The target is a Nitrosopumilus output domain-containing protein from Archaea, possibly just one domain of it. Its binding site is a largely helical surface bordered by loops.

Target sequence: MIRYTNNDLLHKALVCLAIETALIEIGKPVYDKVLNDLFEKYHCYLTDCYEHPEYLNEVLRGLYGNSHEVIVKSIKKQLEEFSYKKPVERFLQAISQ

The binder is a 117-residue nanobody that starts as: QVQLQESGGGLVEAGGSLRLSCLGSGLTFSSYMFGWFRQAPGKEREFVASISLSGGSTNYADSVKGRFTISRDNAKNTVYLQMSSLKPEDTAVYYCAGISKTNGTVWGQGTQVTVSS

Predicted complex (target, then binder):
């Protein structure tokens, strides 16, 4: 029981790091705008996107329209080697909608 | 056998600094993402900081941003947590943990940090 709960924290940390990396690679202004819109619209932070990938999707679509797919692909590239972990696979599927 | 061993914990006054180390053995260190986590008595374990495989990306809990720095030295198989401006609420057992592309997850046994007021 404890090991399952602790590993979920580790998966969440991995996913958050991947999202942050993808956004910063595009630029600090993009990173800041996404974080601001997440807070303005959903009162949440980047770490909440693990449990609520739909919030990230909606913010990215709202800011970038069809170009949001480039950002999603970058996040997927950061995480693809870890998709053997079910929670990571679930997150990847959710942001692809 | 894959193992992580934390060290560097202890008693420190508020406002002080500590550096925690996490030594890995039996693993290909560069294939792991690492994080530091902590657990105070009666509370759930929480995220503190994480670092990418290359060390190029880091992330921090809001409660420690600007005070704590995670780093890694792959040549020494070690992850560090430099803690400064310590507060009593930082009192906890600190754990390092890693996840790899092939070997799953690994957790250390923890090191106690106690910050006195």
């Amino acid at each position: 029981m404890i090991r399952y709960t602790n590993n979920d924290l580790l998966h969440k940390a991995l996913v958050c790091l991947a999202i942050e990396t993808a956004l910063i690679e595009i630029g600090k202004p993009v990173y800041d705008k996404v974080l601001n819109d997440l807070f303005e619209k959903y009162h949440c932070y980047l770490t909440d996107c693990y449990e609520h990938p739909e919030y990230l999707n909606e913010v990215l679509r709202g800011l970038y329209g069809n170009s949001h797919e480039v950002i999603v692909k970058s996040i997927k590239k950061q995480l693809e080697e870890f998709s053997y972990k079910k929670p990571v696979e679930r997150f990847l599927q959710a942001i692809s909608q | 056998q894959v193992q992580l061993q934390e060290s560097g914990g202890g008693l420190v006054e508020a406002g002080g600094s500590l550096r925690l180390s996490c030594l890995g053995s039996g693993l290909t260190f560069s294939s792991y993402m690492f994080g530091w986590f902590r657990q105070a008595p009666g509370k759930e374990r929480e995220f503190v900081a994480s670092i990418s495989l290359s060390g190029g990306s880091t992330n921090y809990a809001d409660s420690v941003k600007g005070r704590f720095t995670i780093s890694r030295d792959n040549a020494k198989n070690t992850v560090y947590l430099q803690m400064s401006s310590l507060k009593p609420e930082d009192t906890a057992v600190y754990y390092c943990a890693g996840i790899s592309k092939t070997n799953g997850t690994v957790w250390g046994q923890g090191t106690q940090v106690t910050v006195s007021s």

Numbering runs sequentially along each chain rather than by an antibody scheme. The site includes target L9, L10, A13, L14 and L17 on a helical face, with E81, F82 and Y84 in a nearby loop. All structures and binding outcomes here are computed, not measured. Each trial edits the best design so far, called the parent sequence, and its edits carry forward only if they improve on it.

Problem: Is I51→T + L53→A + S100→L predicted to make this binder stickier to the target?

Solution: No, less sticky. Shortening binder L53 in CDR2 removes its contact with target F82. Position 51 still only grazes target L17, and position 100 keeps its backbone hydrogen bond to target Y84. The lost hydrophobic contact may outweigh a new salt bridge from binder E44 to target R3, but no edit is isolated.

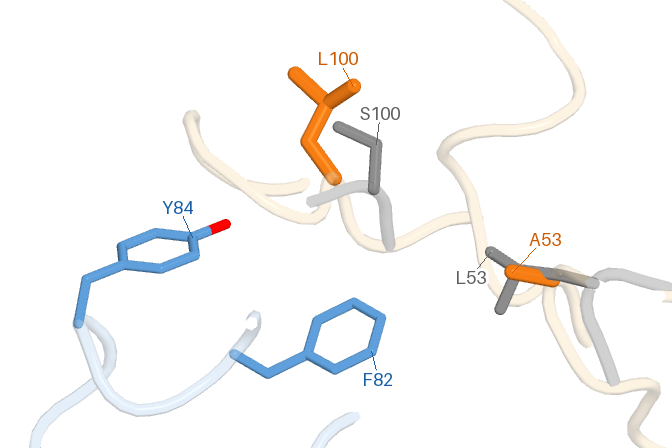
Binder edits S100→L + L53→A near target F82 and Y84, with old side chains gray, new ones orange and target residues blue. Here and below, any dashes link polar atoms that lie close in one sampled model; the text follows the consensus of the predictions, so the two can differ.

Problem: Is the T58→M + N59→T variant expected to bind the target worse?

Solution: Yes, worse. In CDR2, T59 settles against target C16, L17 and E20 and hydrogen-bonds to E20, while position 58 stays peripheral. Binder G104 loses its backbone hydrogen bond to target Y84. With so much gained, the contacts do not readily explain the decline.

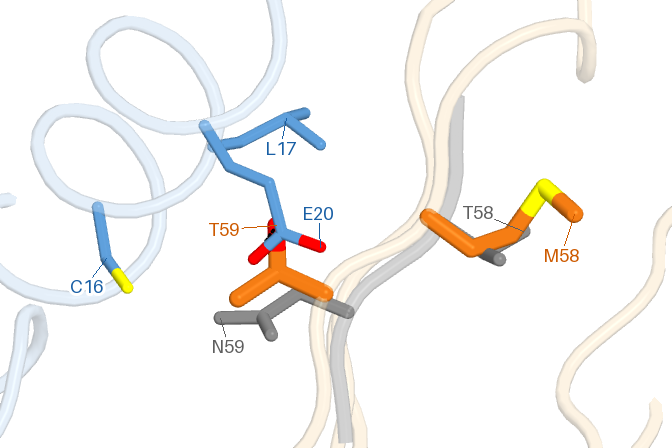
Binder edits N59→T + T58→M beside target C16, L17 and E20.

Problem: If we introduce S50→F + T58→I, should we expect the binder to improve?

Solution: No, expect no meaningful change. The new CDR2 ring at 50 covers target A13, L14 and L17, where serine makes little contact, and position 58 remains marginal. However, binder M33, L53 and I99 lose contact with target A13, F82 and L14, respectively, so gains and losses may cancel.

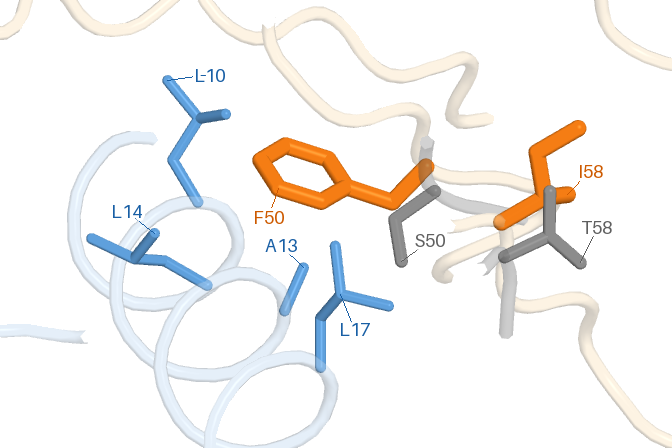
Binder edits S50→F + T58→I with target L10, A13, L14 and L17.

Problem: Plainly, does S57→T help or harm predicted binding?

Solution: Neither, really. Threonine keeps this CDR2 position's hydrogen bond to target T21, and its extra methyl group brings contact with target L17 and T21. That small addition apparently matters little.

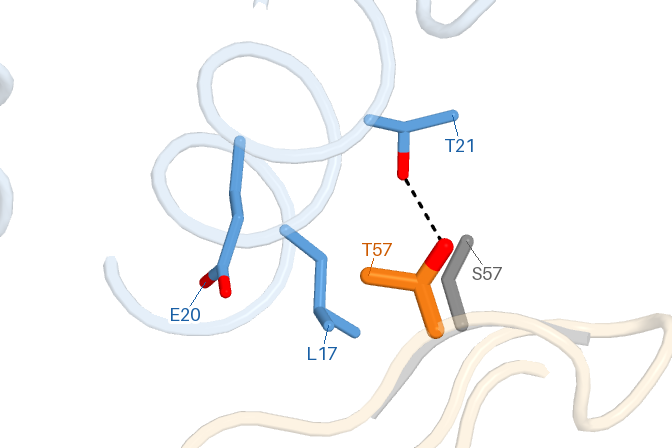
Binder edit S57→T near target L17, E20 and T21.

Problem: Does N59→A make the modelled binder stickier?

Solution: Yes, stickier. Asparagine only skims target C16, L17 and E20, whereas alanine rests against them. Binder S50 also gains a hydrogen bond to the backbone of target A13, and framework F37 and F47 reach target A13 and T47. Replacing a polar amide with a methyl group may let this face seat more closely, despite some lost CDR3 contacts. A59 joins the parent sequence.

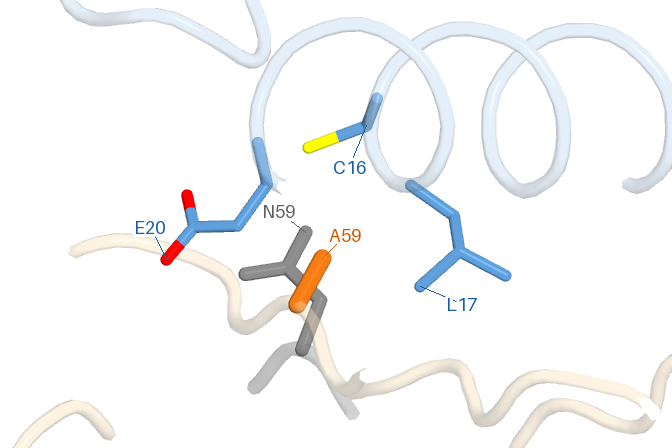
Binder edit N59→A beside target C16, L17 and E20.

Problem: Is the S50→G + I51→V + S57→L variant predicted to bind worse?

Solution: Yes, far worse. No reliable bound arrangement emerges, so the new contacts are unknown. In the parent sequence, S50 hydrogen-bonds to the backbone of target A13 and S57 to target T21, while I51 is peripheral. Removing both CDR2 hydroxyls is a plausible cause, though glycine could also loosen the strand.

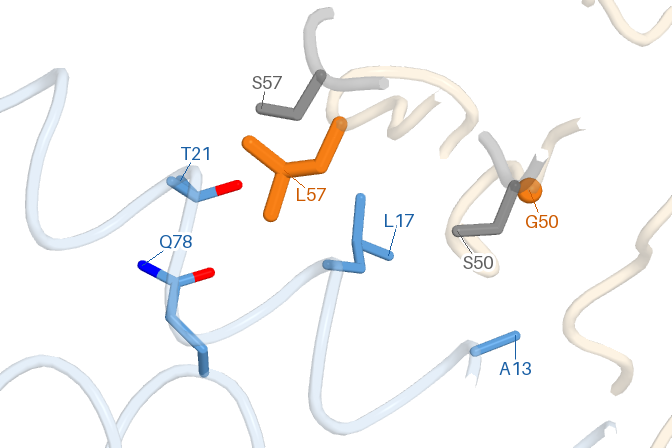
Binder edits S57→L + S50→G with target A13, L17, T21 and Q78.

Problem: Should we expect an improvement from S52→I + I99→W?

Solution: No, expect a large decline. The variant cannot be placed on the target with confidence. In the parent sequence, I99 of CDR3 lies against target L14 and F82, and S52 of CDR2 brushes target L17. Tryptophan may be too bulky for that space, but the larger residue at 52 could contribute too.

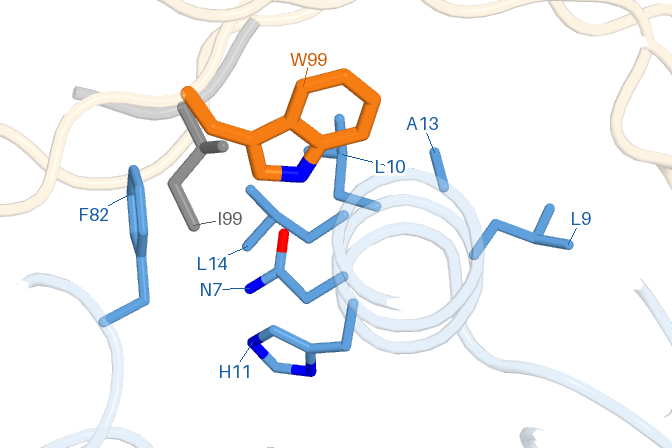
Binder edit I99→W, laid onto the parent sequence's pose, among target L10, A13, L14 and F82.

Problem: Does T105→D help or harm computed binding?

Solution: Neither, really. This CDR3 position gives up its hydrogen bond and packing with target N7 but stays against target L10. The bond to N7 therefore appears dispensable. The parent sequence keeps T105.

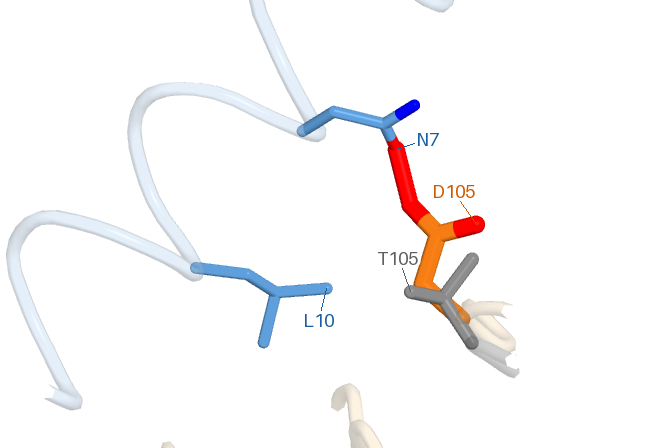
Binder edit T105→D near target N7 and L10.

Problem: Is S100→R expected to make the binder stickier?

Solution: No, about equally sticky. Serine at this CDR3 position hardly meets target F82 and Y84, and arginine adds only a glancing approach to target K85. The long, charged side chain seems to find no useful partner.

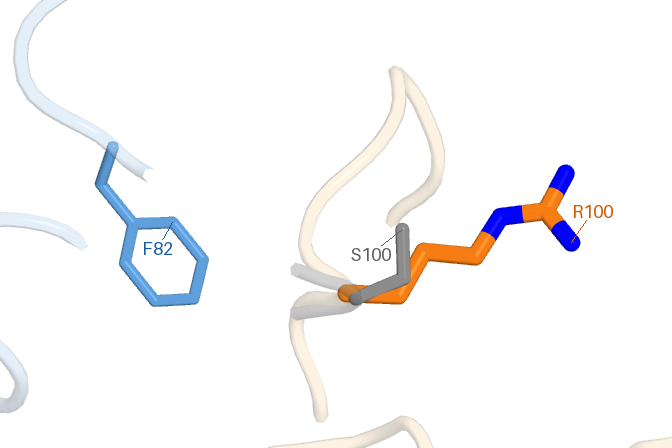
Binder edit S100→R beside target F82.

Problem: Is the F34→M + L53→R + T105→D variant predicted to bind worse?

Solution: No, better. Binder L53 has no stable contact in the parent sequence, but R53 forms a salt bridge with target E81. Binder D105 trades target N7 for a salt bridge with target K85, while CDR1 position 34 stays off the interface. Matching the loop's charges probably helps, although T105→D alone is neutral and neither other edit is isolated. All three enter the parent sequence.

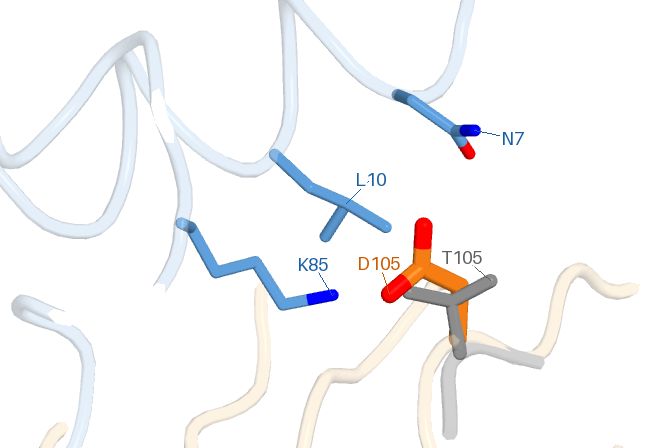
Binder edit T105→D with target N7, L10 and K85.

Problem: If we introduce S57→L + A59→F + K101→Y, should we expect improvement?

Solution: No, expect a large decline. Binder L57 cannot make serine's hydrogen bond to target T21. F59 extends to target L46 and T47, and Y101 in CDR3 engages target E81, F82 and Y84 more closely than lysine does. Yet binder F47, S50 and I99 lose packing with target C16, A13 and L14, respectively, suggesting that the added bulk disturbs the central fit.

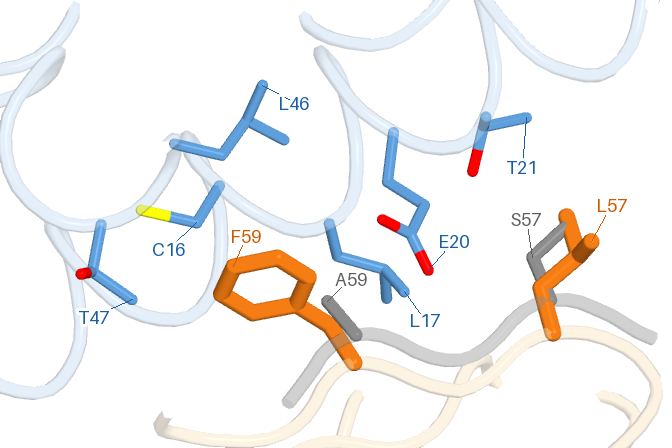
Binder edits A59→F + S57→L near target C16, L17, E20, T21, L46 and T47.

Problem: Does S50→Y + I51→L + G98→M help or harm predicted binding?

Solution: It harms it greatly, leaving no trustworthy model of the complex. Tyrosine replaces the small serine that bonds to the backbone of target A13, and methionine adds bulk at a CDR3 glycine near target L10. Binder I51 has little contact to lose. Crowding is plausible, but no single edit can be blamed.

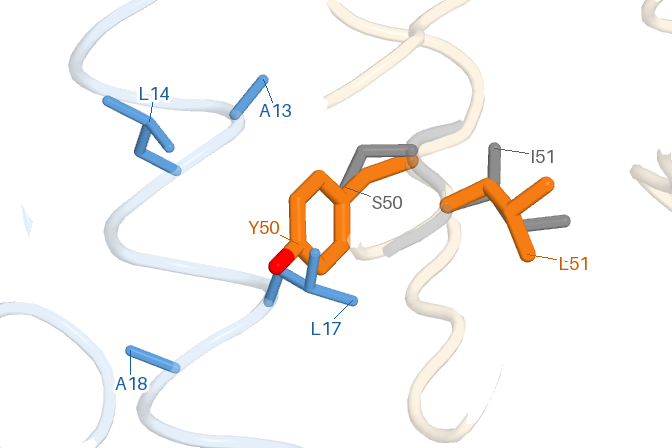
Binder edits S50→Y + I51→L, laid onto the parent sequence's pose, with target A13, L14, L17 and A18.

Problem: Does S57→L + A59→F make the modelled binder stickier?

Solution: No, less sticky. Again binder F59 reaches target L46 and T47, but the hydrogen bond to target T21 disappears, and binder F47 and I99 lose target C16 and L14. The decline is milder than with K101→Y included, which suggests that the tyrosine does additional harm in this combination despite its contacts.

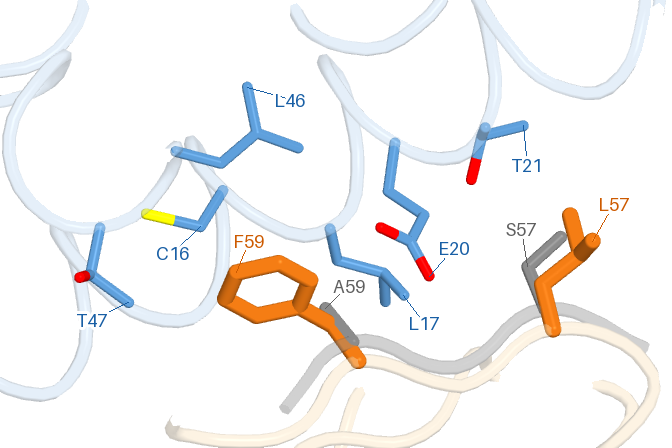
Binder edits A59→F + S57→L beside target C16, L17, E20, T21, L46 and T47.

Problem: Is the G98→D + I99→L variant expected to bind worse?

Solution: Yes, worse. In CDR3, isoleucine spans target L14, F82 and K85, whereas leucine meets A13 and L14 and lets go of the loop. Binder D98 places a charge near hydrophobic target L10 while scarcely contacting it. Either the altered branching or the unpaired charge could be responsible.

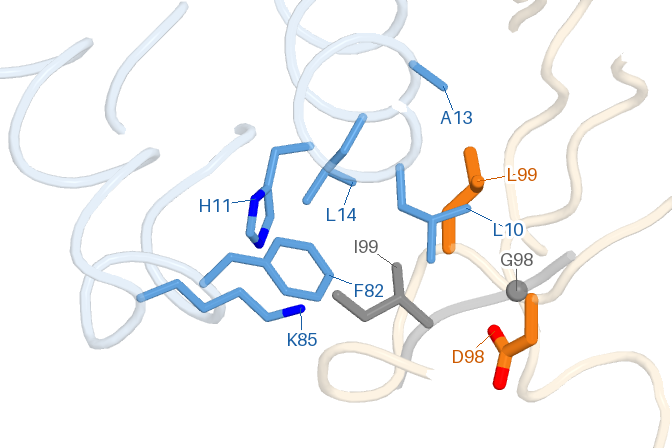
Binder edits I99→L + G98→D among target L10, A13, L14, F82 and K85.

Problem: With R53→K + N103→E, should we expect the binder to improve?

Solution: Yes, improvement is expected. Lysine preserves the salt bridge to target E81, and CDR3 position 103 has no lasting target contact before or after. Binder A97 loses contact with target L10. These contacts do not explain the gain. Both edits pass into the parent sequence.

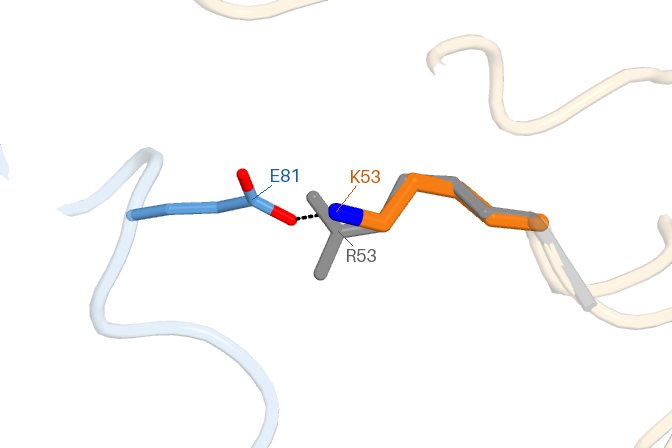
Binder edit R53→K beside target E81.

Problem: Does S50→F + A59→I help or harm computed binding?

Solution: Neither, really. Binder F50 exchanges serine's hydrogen bond for broad contact with target L10, A13, L14 and L17, and I59 adds target E20 and T47. Meanwhile binder M33 loses target A13, and F47 loses target K12 and C16. The larger side chains seem to redistribute packing without improving it, and the parent sequence stands.

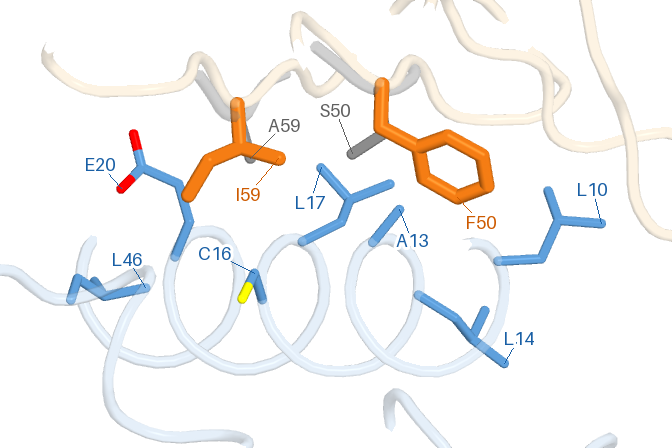
Binder edits A59→I + S50→F with target L10, A13, L14, C16, L17 and E20.

The best design carries F34→M + L53→K + N59→A + N103→E + T105→D. It is predicted to bind far better than the start, with a confidently modelled interface.

Final sequence: QVQLQESGGGLVEAGGSLRLSCLGSGLTFSSYMMGWFRQAPGKEREFVASISKSGGSTAYADSVKGRFTISRDNAKNTVYLQMSSLKPEDTAVYYCAGISKTEGDVWGQGTQVTVSS

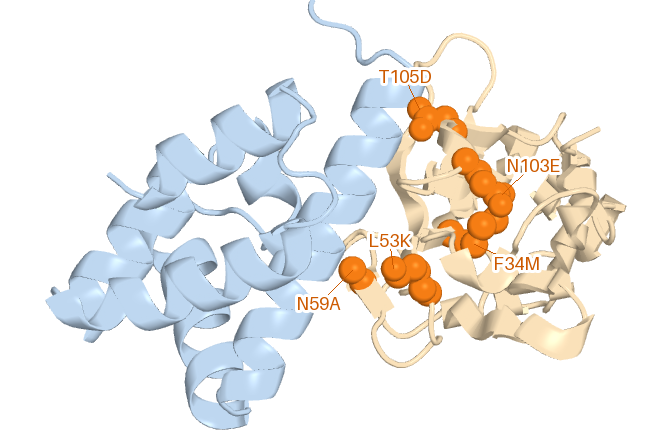
The whole final complex, with the target pale blue, the binder pale orange and side chains that differ from the start as orange spheres.

The predictions favor a binder that lays hydrophobic side chains along the target's helical face. Binder M33, F37, F47 and W107 together cover target L9, L10, A13, L14 and C16, while I99 links target L14 to F82. Alanine at binder 59 is the only improvement traced to a single edit. Serine or threonine at binder 57 preserves the hydrogen bond to target T21. At binder 50, serine suffices, and phenylalanine is tolerated in the combinations tried.

At the edge, the favored designs put a positive side chain at binder 53, opposite target E81. They also carry M34, E103 and D105, whose individual benefits are unproven, and the salt bridge from D105 to target K85 is absent from the final model.

The predictions disfavor combinations containing leucine at binder 57, phenylalanine at 59, glycine or tyrosine at 50, tyrosine at 101, or the replacements tried for G98 and I99, though these warnings all come from grouped edits. Added bulk often wins new contacts at the expense of existing ones, so the predictions favor keeping the close central fit and complementing the charges around it.